Researcher: The target is glycine cleavage system protein H from Periweissella: MSEKWYWTVEGADGRVRIGLTDQTRTELGDVSFVDLPKIGTVLAIGDALASIEATKAVLDFDTPFAGTVVAVNTVAIDKPSILSNSSQDDNWLVVLKN

The starting binder is a nanobody, numbered sequentially along its chain: AVQLQASGGGFVQPGGSLRLSCAASGFTFSKYSMGWFRQAPGKEREFVSAIVGADDSTYYADSVKGRFTISRDNSKNTVYLQMNSLRAEDTATYYCAAKRLNAVEFEHLYAYWGQGTQVTVSS

Modeller: All structures and binding effects discussed here are computed predictions, and none is a measurement.

Researcher: What does N102W, in the binder's CDR3 loop, do?

Modeller: It is predicted to diminish binding. A small polar amide gives way to a bulky aromatic ring. Neither this design nor the starting one can be placed reliably on the target, so contacts cannot explain the drop. The starting design remains the parent sequence, the best so far, on which each mutation is made.

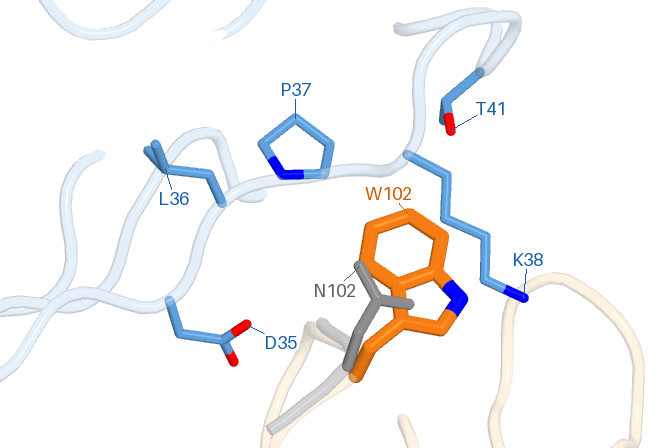
N102W near target D35, L36, P37 and K38, with the old side chain gray, the new one orange and target residues blue. Throughout, dashed lines are the polar contacts of just the one model drawn; some don't hold up in repeat predictions, and the text doesn't count them.

Researcher: How about D55E, in CDR2?

Modeller: That design ranks lower than the parent sequence. Glutamate keeps the negative charge and reaches one carbon further, so length or flexibility may matter, although the binding geometry is uncertain with either residue.

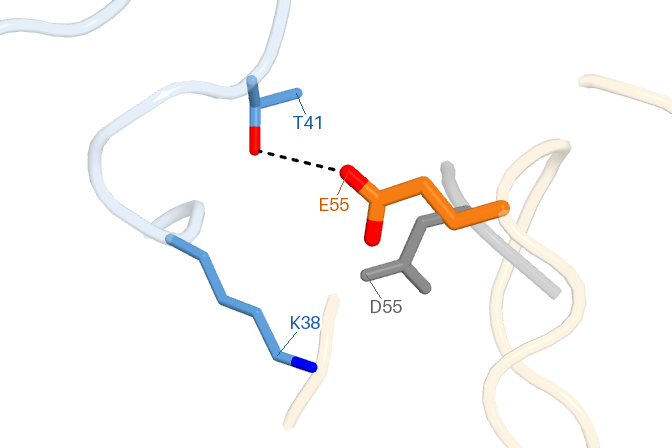
D55E with target K38 and T41, the old binder laid onto the new pose.

Researcher: And L101I, in CDR3?

Modeller: It is a poorer predicted binder. Isoleucine matches leucine in size and is also hydrophobic, but it branches closer to the backbone. That hints at a shape preference, with no dependable pose to confirm it.

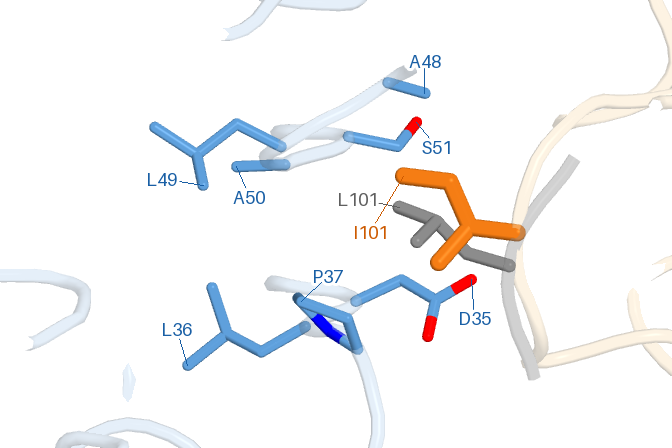
L101I among target D35, P37, A48, A50 and S51.

Researcher: What if that position carries a charge, with L101D?

Modeller: This ranks lower too. Aspartate is branched much like leucine but is costly to remove from water. Lost hydrophobic character is a plausible cause, though the placement remains unresolved.

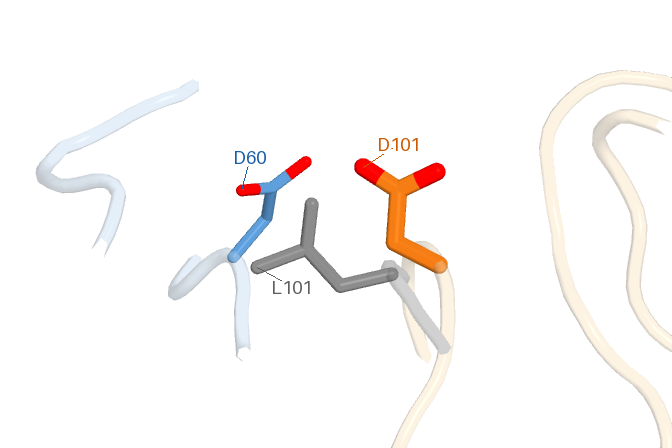
L101D with target D60, the old binder superimposed on the new pose.

Researcher: How does L101V fare?

Modeller: Predicted binding diminishes, again without a trustworthy pose. Valine is nonpolar but shorter than leucine, which suggests that hydrophobicity alone is not enough here.

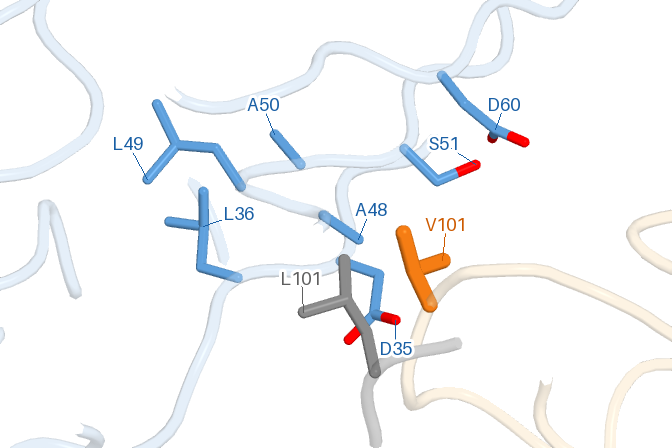
L101V beside target D35, L36, A48, A50, S51 and D60.

Researcher: And removing the side chain with L101G?

Modeller: The design ranks lower, so L101 stays. Glycine offers no side chain to bury and makes a loop more flexible. Either could contribute, but the complex is too uncertain to tell.

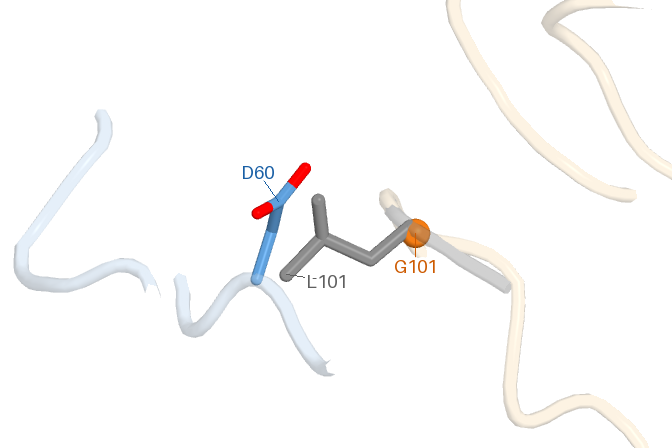
L101G with target D60, the old binder overlaid on the new pose.

Researcher: What comes of K99R, also in CDR3?

Modeller: Predicted binding is essentially unchanged. Both side chains are long and positive, and neither gives a well-defined complex. The parent sequence keeps K99.

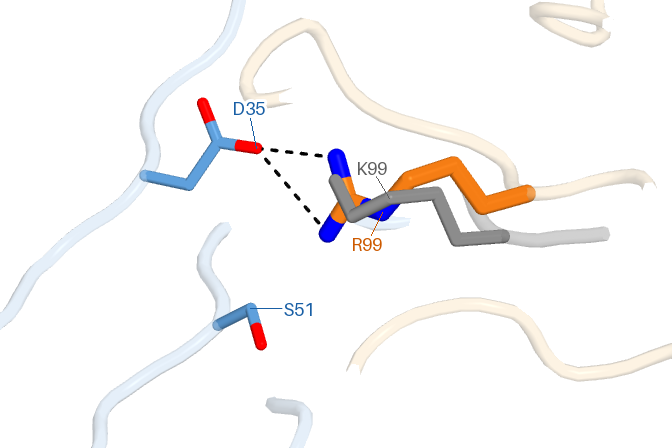
K99R near target D35 and S51.

Researcher: Further along CDR3, what does H108R do?

Modeller: It is predicted to boost binding. With histidine the binder had no reliable placement, and now it has one, in which R108 lies against E53 on a target strand and forms a salt bridge with it. Arginine is longer than histidine and stays positive at neutral pH, which probably suits this carboxylate. This design becomes the parent sequence.

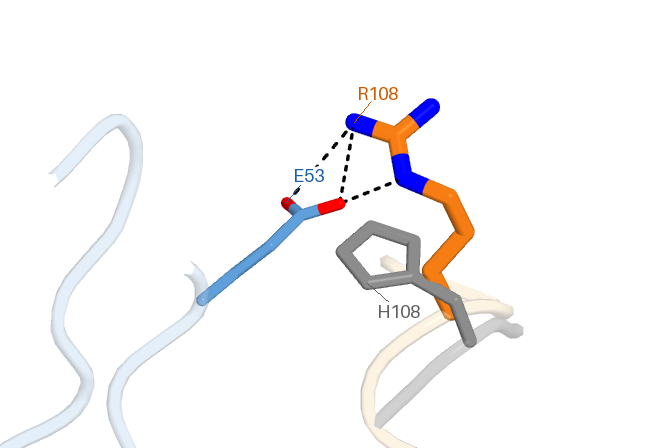
H108R beside target E53.

Researcher: What happens with R108T at the same position?

Modeller: The modelled interface deteriorates sharply. Without the arginine's packing and salt bridge at target E53, the pose is uncertain again. Threonine is short and neutral, so this result and the one for histidine both point to a need for reach and positive charge.

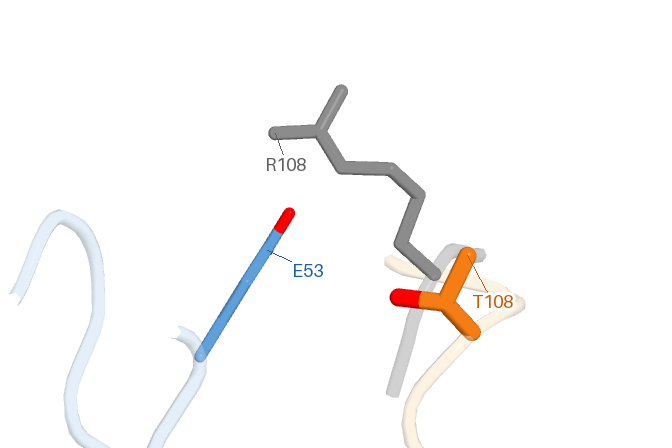
R108T beside target E53.

Researcher: Back in CDR2, what about D55G?

Modeller: It ranks far lower. In the parent sequence, D55 forms a salt bridge with K38 on a target loop. Glycine cannot supply that charge, and no convincing pose remains. Since glutamate also ranked lower in the starting background, the preference seems to be for an acid of aspartate's length.

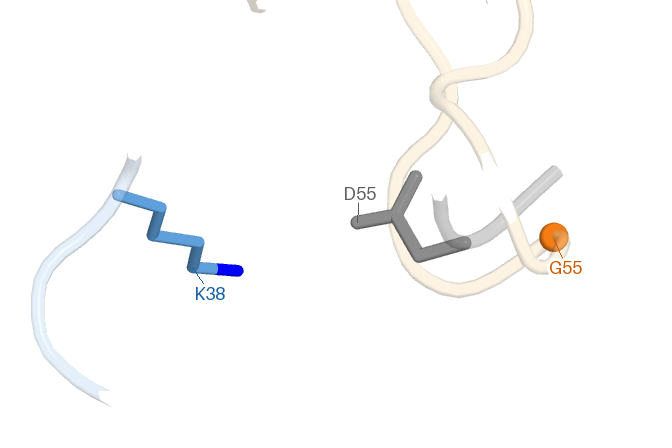
D55G next to target K38.

Researcher: How does an aromatic ring do in CDR3, with L101F?

Modeller: That is a much poorer predicted binder. The binder's L101 nestles among target D35, A50 and S51 on the strands and P37 and A48 on the loops. With phenylalanine, the placement becomes unreliable. The larger, rigid ring may not fit a site that accommodates leucine.

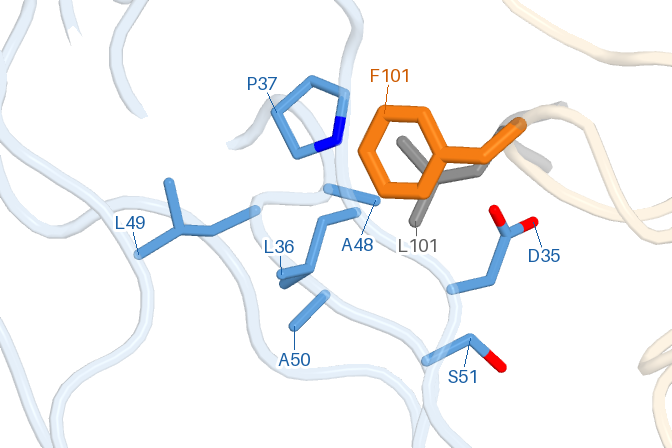
L101F among target D35, P37, A48, A50 and S51.

Researcher: And A103L, in the same loop?

Modeller: It is predicted to diminish binding. The binder's A103 rests against target F33 and D35, and its backbone hydrogen-bonds to D35. Leucine leaves the pose in doubt, perhaps because its bulk prevents the close approach that this bond requires.

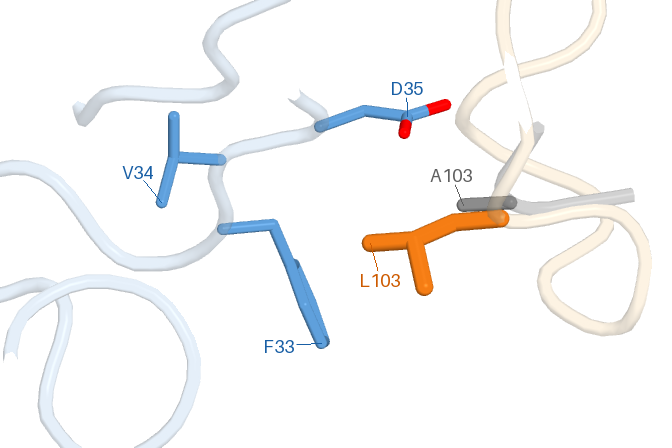
A103L by target F33, V34 and D35.

Researcher: What about its neighbour, with N102H?

Modeller: The modelled interface deteriorates greatly. The binder's N102 hydrogen-bonds through its backbone to target D35, bonds to the backbone of target L36 and leans on target K38. The histidine design has no dependable pose. Tryptophan also ranked lower earlier, so rings may be poor substitutes for this compact amide.

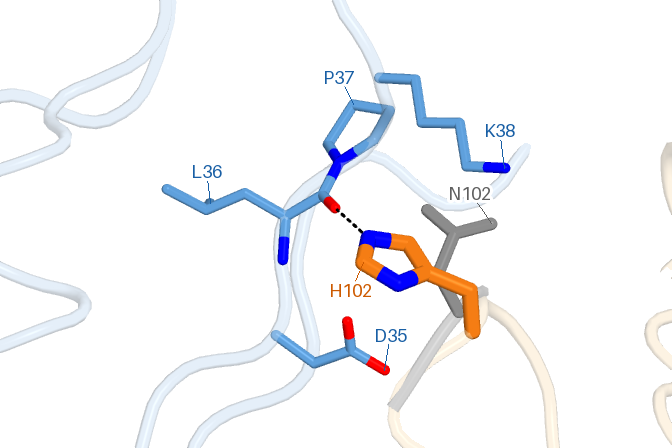
N102H with target D35, L36, P37 and K38.

Researcher: What does S57G do in CDR2?

Modeller: The ranking is about level. The binder's S57 only grazes target K38, and glycine makes no consistent contact, so there was probably little to lose. The parent sequence retains serine.

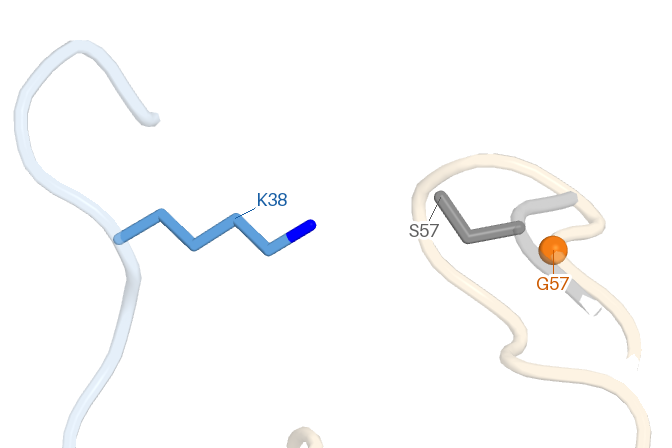
S57G near target K38.

Researcher: And R100I, exchanging a charge for a hydrophobic side chain in CDR3?

Modeller: Predicted binding stays about the same. The binder's R100 lies against target A48 and forms salt bridges with target D60 and D62, whereas isoleucine rests on target D47.

Its neighbours adjust as well. Binder L101 gains packing with target L36 and L49, binder N102 trades its hydrogen bond to the L36 backbone for a backbone-to-backbone one, and binder A103 loses touch with target F33. The gains may offset the losses, a reminder that a salt bridge in a model can be dispensable. R100 is kept.

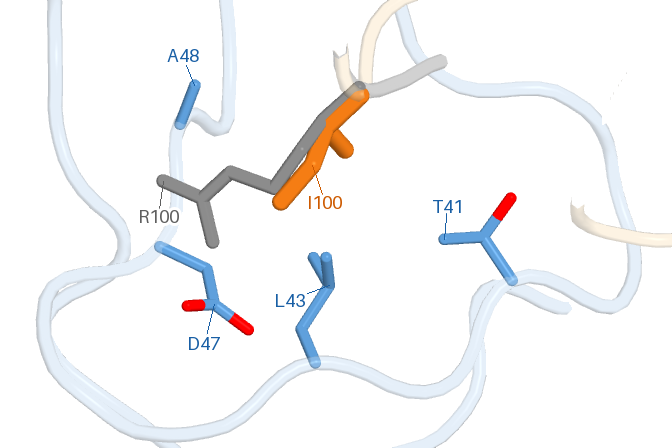
R100I with target T41, L43, D47 and A48, the old binder laid onto the new pose.

Researcher: How does L101G fare now that the binder carries R108?

Modeller: It ranks far below the parent sequence. Leucine's packing across target D35, P37, A48, A50 and S51 disappears, along with any clear placement. This suggests that the side chain is an anchor for CDR3.

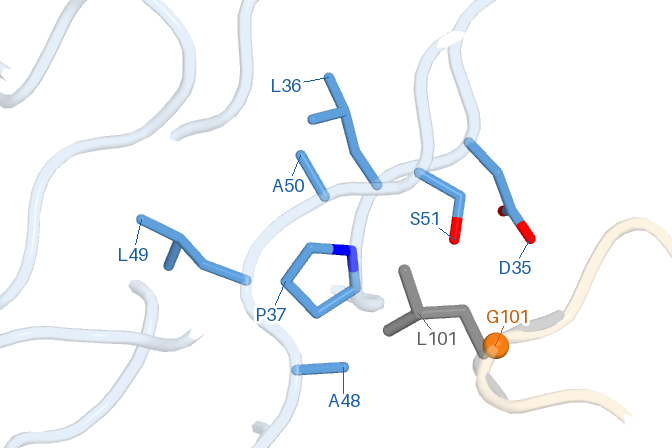
L101G among target D35, P37, A48, A50 and S51, the variant laid onto the earlier design's pose.

Researcher: And L101V in this background?

Modeller: It is predicted to diminish binding greatly, and the pose is again unresolved. Valine may be too short to fill the patch that leucine covers. Taken with the other mutations at this position, that suggests a site selective for size, branching and hydrophobicity together.

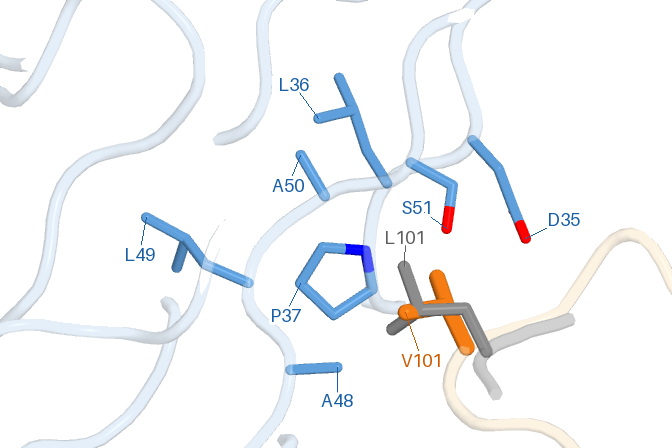
L101V surrounded by target D35, P37, A48, A50 and S51.

Researcher: What is the effect of F106N, in CDR3?

Modeller: The modelled interface improves. The binder's F106 sat against target F33, while asparagine only brushes target F33 and E53. Meanwhile, binder L101 gains packing with target L36, and binder L109 with target S51 and E53. Removing the large ring may let the rest of the loop settle more closely. This design, carrying H108R+F106N, becomes the parent sequence.

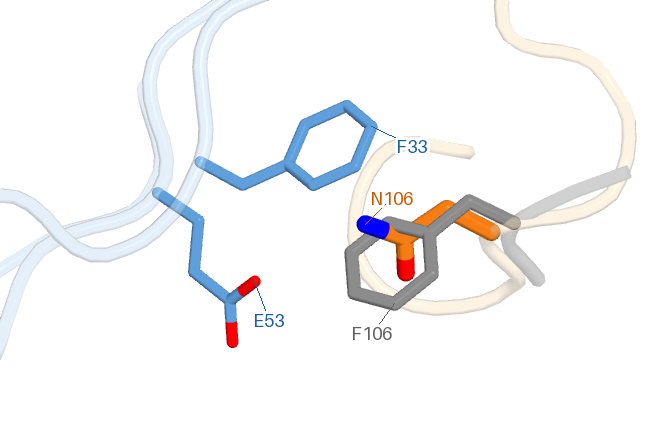
F106N near target F33 and E53.

Researcher: And A111N, further along that loop?

Modeller: It ranks higher and is carried forward. Alanine had no persistent contact with the target, whereas asparagine hydrogen-bonds to D60 on a target strand. Binder L109 loses its packing against target E53, but an amide that can reach and donate to the carboxylate appears to outweigh that.

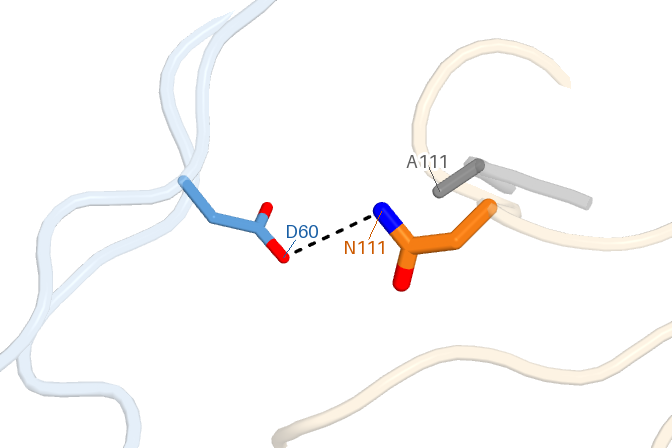
A111N beside target D60.

Researcher: Which design ranks best overall?

Modeller: The one with F106N+H108R+A111N. It is a far better predicted binder than the start, with moderate confidence in its modelled interface. Its sequence is: AVQLQASGGGFVQPGGSLRLSCAASGFTFSKYSMGWFRQAPGKEREFVSAIVGADDSTYYADSVKGRFTISRDNSKNTVYLQMNSLRAEDTATYYCAAKRLNAVENERLYNYWGQGTQVTVSS

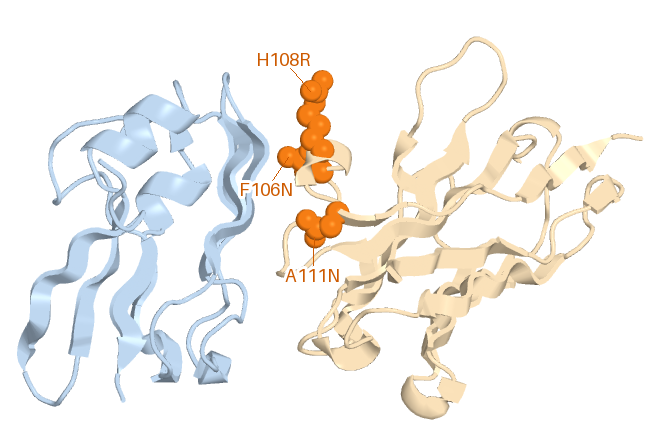
The whole final complex, with the target pale blue, the binder pale orange and the side chains that differ from the start as orange spheres.

Researcher: What does this target want from a binder?

Modeller: The predictions favor a CDR3 that fits closely against the target's strands and adjoining loops. At its centre are leucine at binder position 101, filling the patch around target P37, A48 and A50, asparagine at 102, bonding to target D35 and the L36 backbone, and a small alanine at 103 against target F33 and D35. Binder L109 adds packing on target F33 and S51.

Around that centre, they favor complementary charges and hydrogen bonds: arginine at 108 for target E53, aspartate at 55 for target K38 and asparagine at 111 for target D60. Asparagine is also preferred to phenylalanine at 106, and in the final model it rests on target F33 and hydrogen-bonds to E53.

Other salt bridges join binder K31 in CDR1 to target D47, binder K99 to target D35, and binder R100 to target D60 and D62. Their importance is less clear, since K31 is never varied, and K99R and R100I make little predicted difference.

The predictions argue against shrinking, enlarging, rebranching or charging L101, and against rings at 102, extra bulk at 103, glutamate or glycine at 55, and a shorter, neutral residue at 108.